Q: The target is a Remorin_C domain-containing protein from Schistosoma.

Target sequence: MEDNWKGIKEPLTSTCQEVLGLKKHHHKEWISMKTLDKIKERKNKKAAINNSRTRAEKIQAQAEYIEANKQVKKSIRADKKKYMEELATTVEKAAREGNM

Starting minibinder: SDEDEMKEFIEILIDAAKRIREIVIKNNPGLSEKEQAKIIRKNIMDFAEEAFGILFKDDLKEFLGDDDEDEDEDD

The two are predicted to dock like this:
């Protein structure tokens, strides 16, 4: 079963890369507003590193950036998982019903 | 347009899901419908994750940031 699927999967993956991989997309439907807010907060923490006046302030700002970045990554993974689970349910239903 | 590309993405996923469903049912006729559905969904999720990475590659790169691997240096 896996060998048959891998033979079918590669052409589908190649089609996806050829059709969609060459263009910059502005697909915001999968990312939540909460995550966008966290990304903005991370950007502010990054700017604070550059505005630090002492080594101690810079080290503190770097630690805050690292933590903010960790929260962004976690939030992105959650948004992606939720979106993909909803997609999988939708396409699984369509495949079972024979609809396109 | 972005909407046409999303439609094409969804159509690719539906086509993959149909092929996965056919293969799983054909190769596992002794499994119940519920057991087959678990295998089908797992493979759909695996493909969708790969396709998501292709479609949203640039968005993921922008949102994740470029320096998530360069925070510390070895002494």
């Amino acid at each position: 079963m896996e060998d048959n699927w891998k033979g079918i999967k590669e052409p589908l993956t190649s089609t996806c890369q050829e059709v969609l991989g060459l263009k910059k997309h502005h697909h915001k439907e999968w990312i939540s507003m909460k995550t966008l807010d966290k990304i903005k907060e991370r950007k502010n923490k990054k700017a604070a590193i550059n505005n630090s006046r002492t080594r101690a302030e810079k080290i503190q700002a770097q630690a805050e950036y690292i933590e903010a970045n960790k929260q962004v990554k976690k939030s992105i993974r959650a948004d992606k998982k939720k979106y993909m689970e909803e997609l999988a349910t939708t396409v699984e239903k369509a495949a079972r019903e024979g609809n396109m | 347009s972005d909407e046409d590309e999303m439609k094409e993405f969804i159509e690719i996923l539906i086509d993959a899901a149909k092929r996965i469903r056919e293969i799983v049912i054909k190769n596992n006729p002794g499994l119940s419908e519920k057991e087959q559905a678990k295998i089908i969904r797992k493979n759909i999720m695996d493909f969708a994750e790969e396709a998501f990475g292709i479609l949203f590659k640039d968005d993921l790169k922008e949102f994740l940031g470029d320096d998530d691997e360069d925070e510390d240096e070895d002494d």

A: All structures and binding changes here are computed predictions, not laboratory measurements.

Q: With the starting binder as the reference, suppose we change its arginine 21 to alanine, aspartate 58 to glutamate and glutamate 62 to glutamine. The first rests against target Arg96; the others graze target Lys24 and Arg42. What happens to binding?

A: Predicted binding decreases. Binder Ala21 and Glu58 make no steady contact. Losing arginine's long reach may matter, but the mutations cannot be separated.

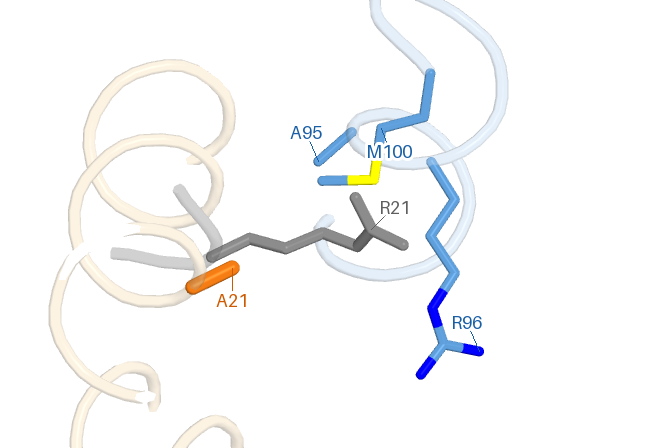
Arginine 21 to alanine near target Ala95 and Arg96, with the old side chain gray, the new orange and target residues blue. Each close-up shows one of several predicted models, with close polar atoms joined by dashes; the text goes by what most predictions agree on, which may be fewer bonds.

Q: Does a mutant with alanine 16 to valine, arginine 21 to tryptophan and glutamate 49 to tyrosine outperform the reference? The alanine grazes target Trp5 and Leu12, the arginine meets Arg96, and the glutamate forms a salt bridge with Lys80.

A: No, it is predicted to underperform. The new side chains add packing against target Leu12, Glu92 and Met84, which perhaps fails to repay the lost salt bridge.

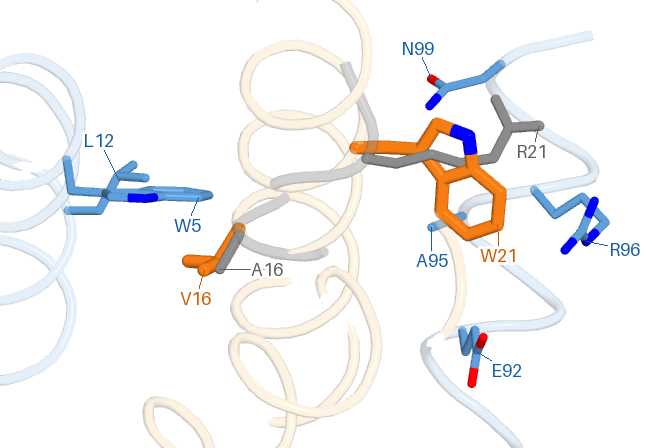
Arginine 21 to tryptophan and alanine 16 to valine, with target Trp5, Leu12, Glu92 and Arg96.

Q: What is expected from phenylalanine 52 to tyrosine with aspartate 67 to serine? The ring sits among target Trp30, Lys80, Tyr83 and Met84; the aspartate, in the binder's tail, grazes target Lys46.

A: Binding is likely impaired. Binder Tyr52 keeps the same neighbours and Ser67 makes only glancing contacts. Burying a hydroxyl could be costly, though the contacts don't settle it.

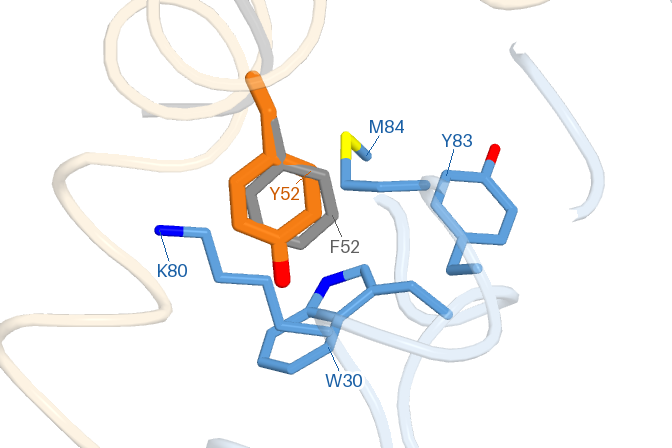
Phenylalanine 52 to tyrosine among target Trp30, Lys80, Tyr83 and Met84.

Q: Suppose we change isoleucine 23 to leucine and phenylalanine 56 to methionine. The first touches target Asn4, Trp5 and Ile8, the second His27 and Trp30. What happens?

A: Predicted binding stays put, so the reference stands. Both replacements keep those partners, suggesting that these sites accept other hydrophobic shapes.

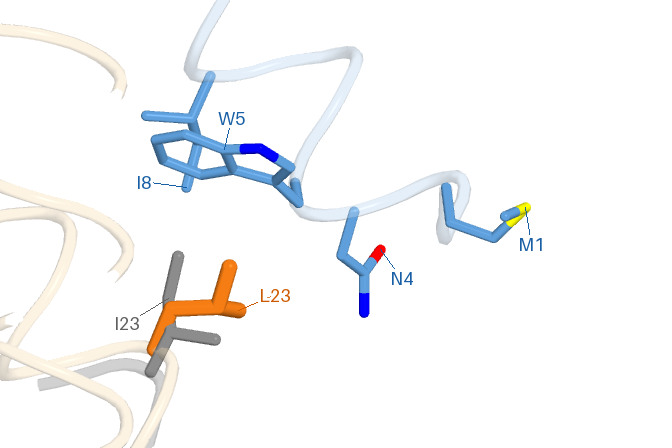
Isoleucine 23 to leucine beside target Asn4, Trp5 and Ile8.

Q: Does methionine 45 to glutamine with isoleucine 54 to threonine beat the reference? From the second helix, the methionine covers target Met84, Glu85 and Ala88, and the isoleucine Cys16 and Gln17.

A: No, it underperforms in the prediction. Binder Gln45 only skims its patch, and Thr54 loses target Cys16. These polar replacements probably cover hydrophobic surface less well.

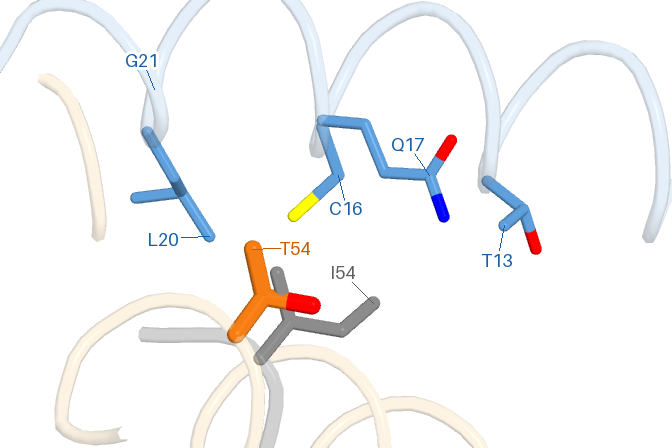
Isoleucine 54 to threonine near target Cys16, Gln17 and Leu20.

Q: What is the outlook for lysine 18 to asparagine with alanine 48 to proline? The lysine touches target Ala95 and hydrogen-bonds to the Gly98 backbone; the alanine grazes Met84.

A: Predicted binding is severely impaired, and the binder cannot be placed reliably. Proline lacks a backbone amide hydrogen and may disrupt the second helix, although its effect isn't isolated.

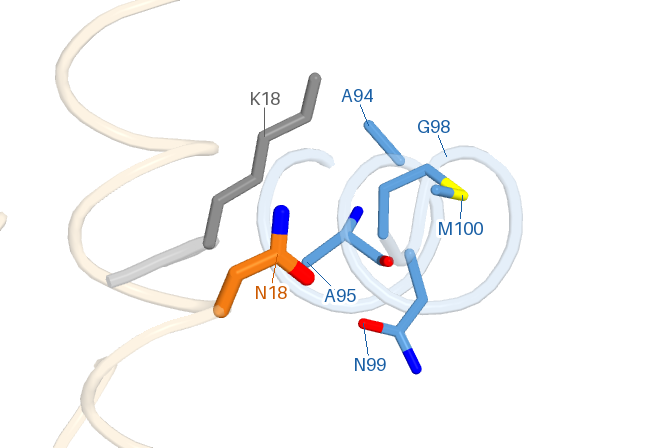
Lysine 18 to asparagine near target Ala95 and Gly98.

Q: What happens with leucine 55 to isoleucine and glutamate 62 to glutamine? The leucine lies against target Leu20 and His25, and the glutamate just reaches Arg42.

A: Modelled binding holds steady, and neither is kept. Binder Ile55 shifts to target Cys16, possibly trading one hydrophobic contact for another, while the glutamine stays peripheral.

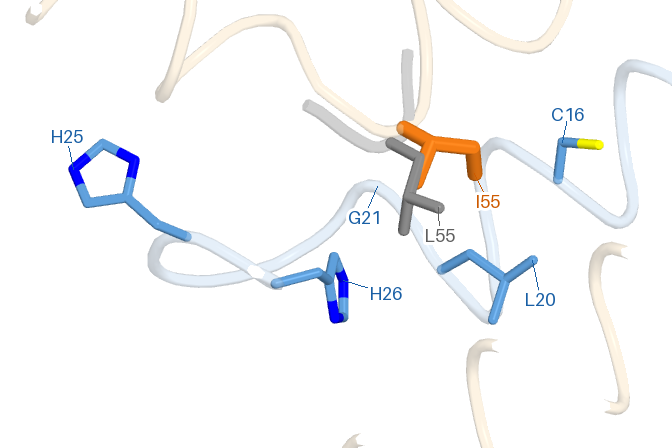
Leucine 55 to isoleucine near target Cys16, Leu20 and His25.

Q: Do glutamate 5 to aspartate, isoleucine 23 to phenylalanine and alanine 48 to valine together outperform the reference? The glutamate pairs with target Lys23 and hydrogen-bonds to His25, the isoleucine touches Asn4, Trp5 and Ile8, and the alanine grazes Met84.

A: Yes, this mutant is predicted to bind better and becomes the reference. Binder Asp5 keeps the salt bridge but not the hydrogen bond, and Phe23 keeps the same partners. Binder Val48 now nestles against target Met84, Leu87 and Ala88. Filling that hydrophobic space plausibly helps, but credit belongs to the trio.

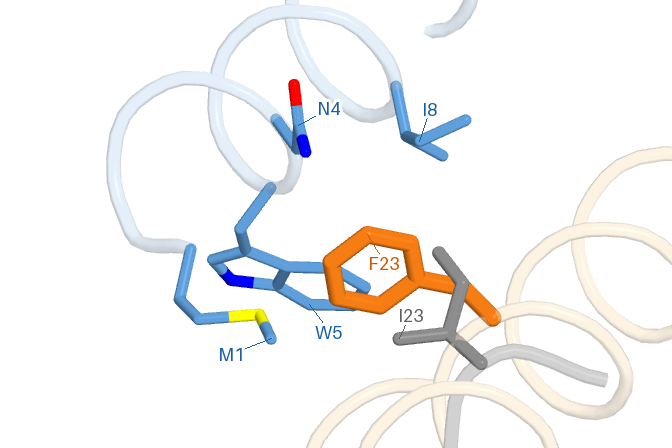
Isoleucine 23 to phenylalanine beside target Asn4, Trp5 and Ile8.

Q: What is expected from asparagine 43 to tyrosine with aspartate 46 to glutamate? The asparagine touches target Trp5; the aspartate has no steady partner.

A: Binding is likely comparable, so the reference stays. Both new residues touch target Trp5, and the glutamate pairs with Lys9. An exposed salt bridge may gain little over contact with water.

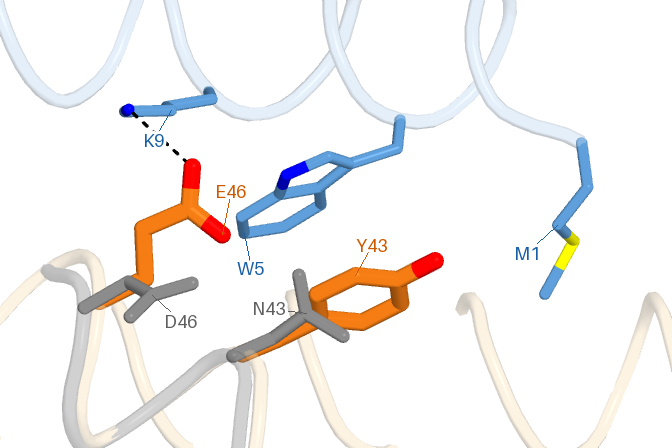
Asparagine 43 to tyrosine and aspartate 46 to glutamate, with target Trp5 and Lys9.

Q: Suppose we change arginine 21 to proline and phenylalanine 47 to tryptophan. The arginine meets target Arg96, and the phenylalanine Leu12 and Cys16. What happens?

A: Predicted binding falls sharply. Binder Pro21 loses contact, while Trp47 lies against target Lys9, Leu12 and Thr13. Proline may distort the first helix, and the larger ring may fit poorly.

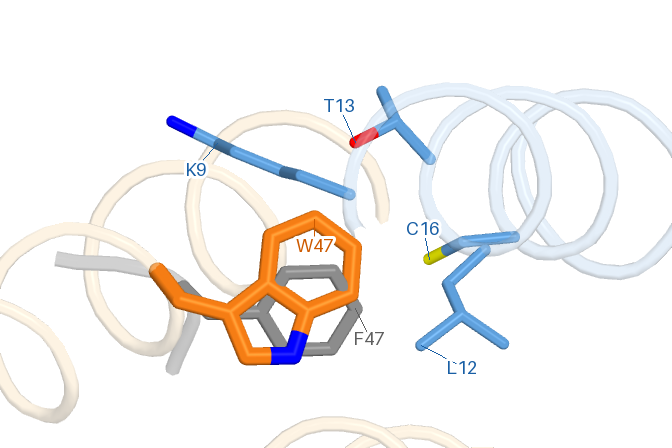
Phenylalanine 47 to tryptophan near target Lys9, Leu12, Thr13 and Cys16.

Q: Does alanine 17 to glycine with glutamate 69 to arginine beat the reference? The alanine sits on target Val91; the glutamate, in the tail, grazes target Lys46.

A: No, they are predicted to perform alike. Binder Gly17 only skims target Val91 and Ala95, and the arginine has no steady partner. Losing one methyl group seems tolerable here.

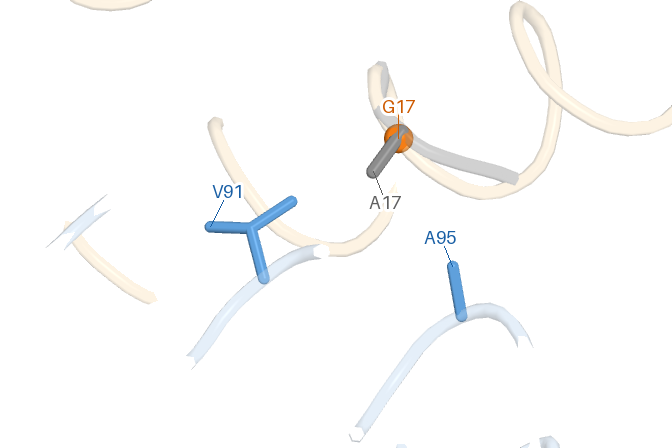
Alanine 17 to glycine near target Val91 and Ala95.

Q: How should glutamate 49 to tryptophan with isoleucine 54 to glutamate fare? The original glutamate pairs with target Lys80 and touches Met84; the isoleucine covers Cys16, Gln17 and Leu20.

A: Binding is expected to be greatly impaired. Binder Trp49 keeps both neighbours without the salt bridge, and Glu54 loses steady contact. Removing a matched charge while putting another at a hydrophobic patch could be doubly costly.

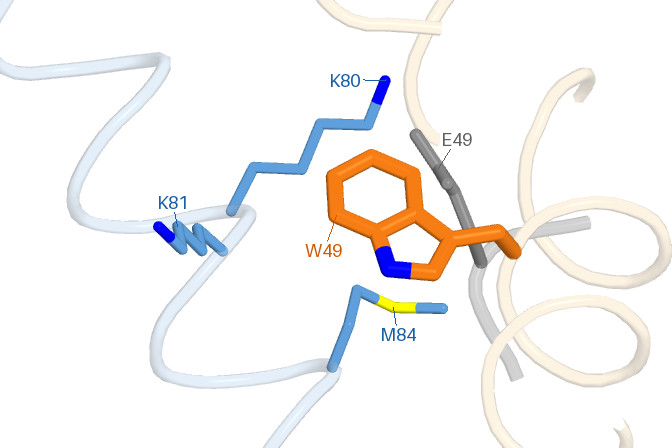
Glutamate 49 to tryptophan near target Lys80 and Met84.

Q: What happens with arginine 19 to asparagine, phenylalanine 47 to tryptophan and leucine 60 to alanine? The arginine touches target Leu12, the phenylalanine Leu12 and Cys16, and the leucine Trp30.

A: Predicted binding decreases. Binder Trp47 adds contact with target Thr13, but binder Asn19 and Ala60 largely lose touch. The shorter side chains may give up useful packing.

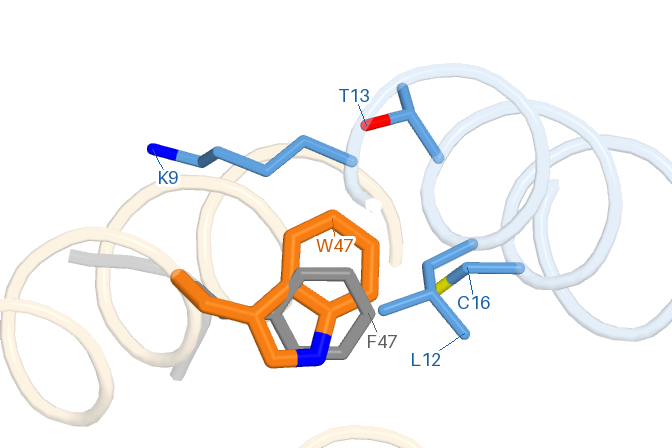
Phenylalanine 47 to tryptophan beside target Leu12, Thr13 and Cys16.

Q: Do leucine 60 to phenylalanine, phenylalanine 63 to isoleucine and aspartate 75 to tryptophan outperform the reference? The leucine meets target Trp30, the phenylalanine spans Trp30, Ile31, Leu36 and Ile39, and the terminal aspartate has no steady partner.

A: No, predicted binding is similar. Binder Phe60 keeps target Trp30, binder Ile63 retains target Ile31 and Ile39, and the new tryptophan reaches target Ile76. Packing gains and losses may cancel.

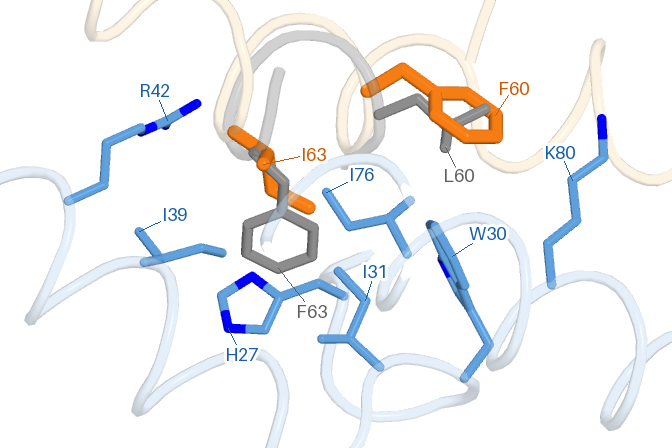
Phenylalanine 63 to isoleucine and leucine 60 to phenylalanine, with target Trp30, Ile31 and Ile39.

Q: What is expected from glutamate 50 to isoleucine with leucine 55 to phenylalanine? In this reference, the glutamate hydrogen-bonds to target Thr13 and the leucine touches Lys23.

A: Predicted binding improves, making this the new reference. Binder Phe55 settles on target Leu20, while the isoleucine only brushes Lys9 and Thr13. Binder Asp46 and Phe47 also gain contact with target Trp5. The ring may suit its hydrophobic neighbour, though either mutation could be responsible.

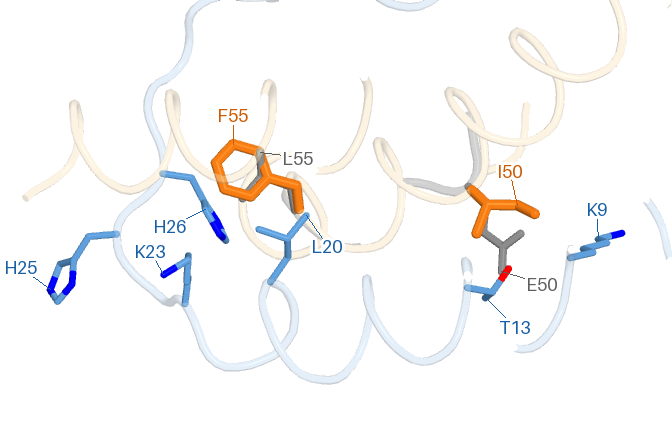
Leucine 55 to phenylalanine and glutamate 50 to isoleucine, with target Lys9, Thr13, Leu20 and Lys23.

Q: Suppose we change isoleucine 12 to valine and aspartate 46 to glutamate. The isoleucine touches target Val19 and Leu20, and the aspartate Trp5. What happens?

A: Predicted binding stays put, as does the reference. The valine adds target Cys16; the glutamate hydrogen-bonds to target Trp5 and pairs with Lys9. Competition from water may again limit the benefit.

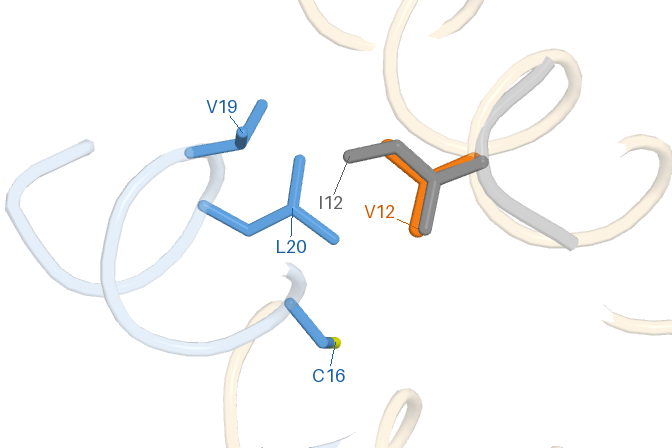
Isoleucine 12 to valine near target Cys16, Val19 and Leu20.

Q: Does alanine 17 to glycine with leucine 60 to phenylalanine beat the reference? The old residues rest on target Val91 and Trp30, respectively.

A: No, it is predicted to underperform. Binder Phe60 adds target Lys80, while the glycine's contact loosens. Each mutation appears in an earlier neutral mutant, so context seems to matter; glycine's flexibility may be a cost here.

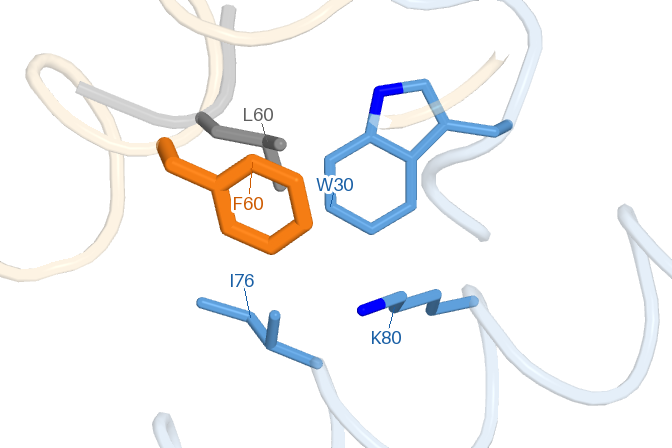
Leucine 60 to phenylalanine near target Trp30, Ile76 and Lys80.

Q: What is the outlook for aspartate 2 to tyrosine, methionine 45 to valine and aspartate 58 to tryptophan? The first touches target His25 and His27, the second covers Met84, Glu85 and Ala88, and the third grazes Lys24 and His26.

A: Binding is expected to be impaired. Binder Tyr2 loses steady contact, including a backbone hydrogen bond, and Val45 and Trp58 only skim the target. Valine probably lacks methionine's reach, and the new rings find little to rest on.

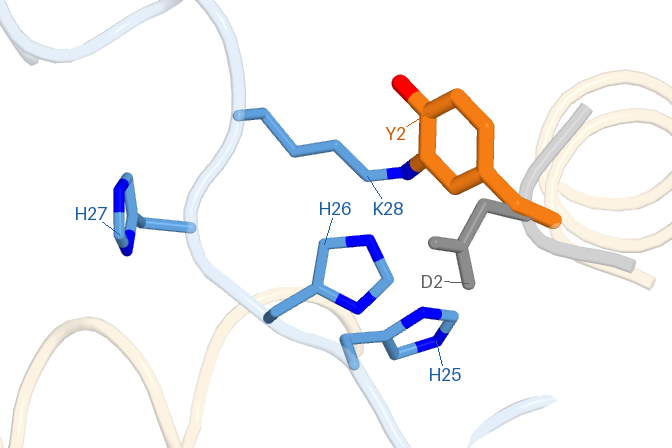
Aspartate 2 to tyrosine near target His25 and His27.

Q: Which design comes out best overall?

A: The current reference, which is predicted to bind better than the start through a confidently modelled interface. It carries glutamate 5 to aspartate, isoleucine 23 to phenylalanine, alanine 48 to valine, glutamate 50 to isoleucine and leucine 55 to phenylalanine.

Final sequence: SDEDDMKEFIEILIDAAKRIREFVIKNNPGLSEKEQAKIIRKNIMDFVEIAFGIFFKDDLKEFLGDDDEDEDEDD

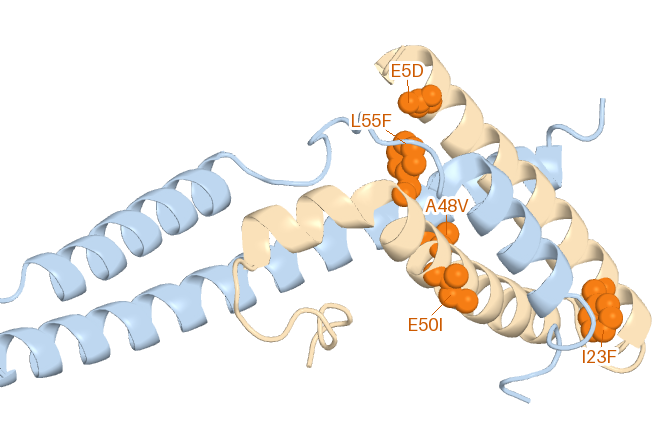
The final complex, with the target pale blue, the binder pale orange and side chains that differ from the start as orange spheres.

Q: What does this target want from a binder?

A: The predictions favor two intact helices with a broad hydrophobic face. Binder Met45, Val48 and Phe52 cover the target surface from Lys80 to Ala88, which appears to suit a long nonpolar chain at 45, a compact branched one at 48 and a ring without a hydroxyl at 52. Binder Phe47, Ile54 and Phe55 supply bulky hydrophobic groups for target Leu12, Cys16 and Leu20. Binder Phe23 meets target Trp5 and Ile8, and binder Phe56, Leu60 and Phe63 surround target Trp30; these positions allow some hydrophobic variation, depending on context.

They also favor keeping acids at binder positions 5 and 49, opposite target Lys23 and Lys80, and arginine at binder position 21. They disfavor proline within the helices, polar residues at 45 and 54, and trimming large packing side chains to alanine, while extra salt bridges or peripheral rings bring no clear gain. Because every mutant combines mutations, these preferences for individual positions remain inferences.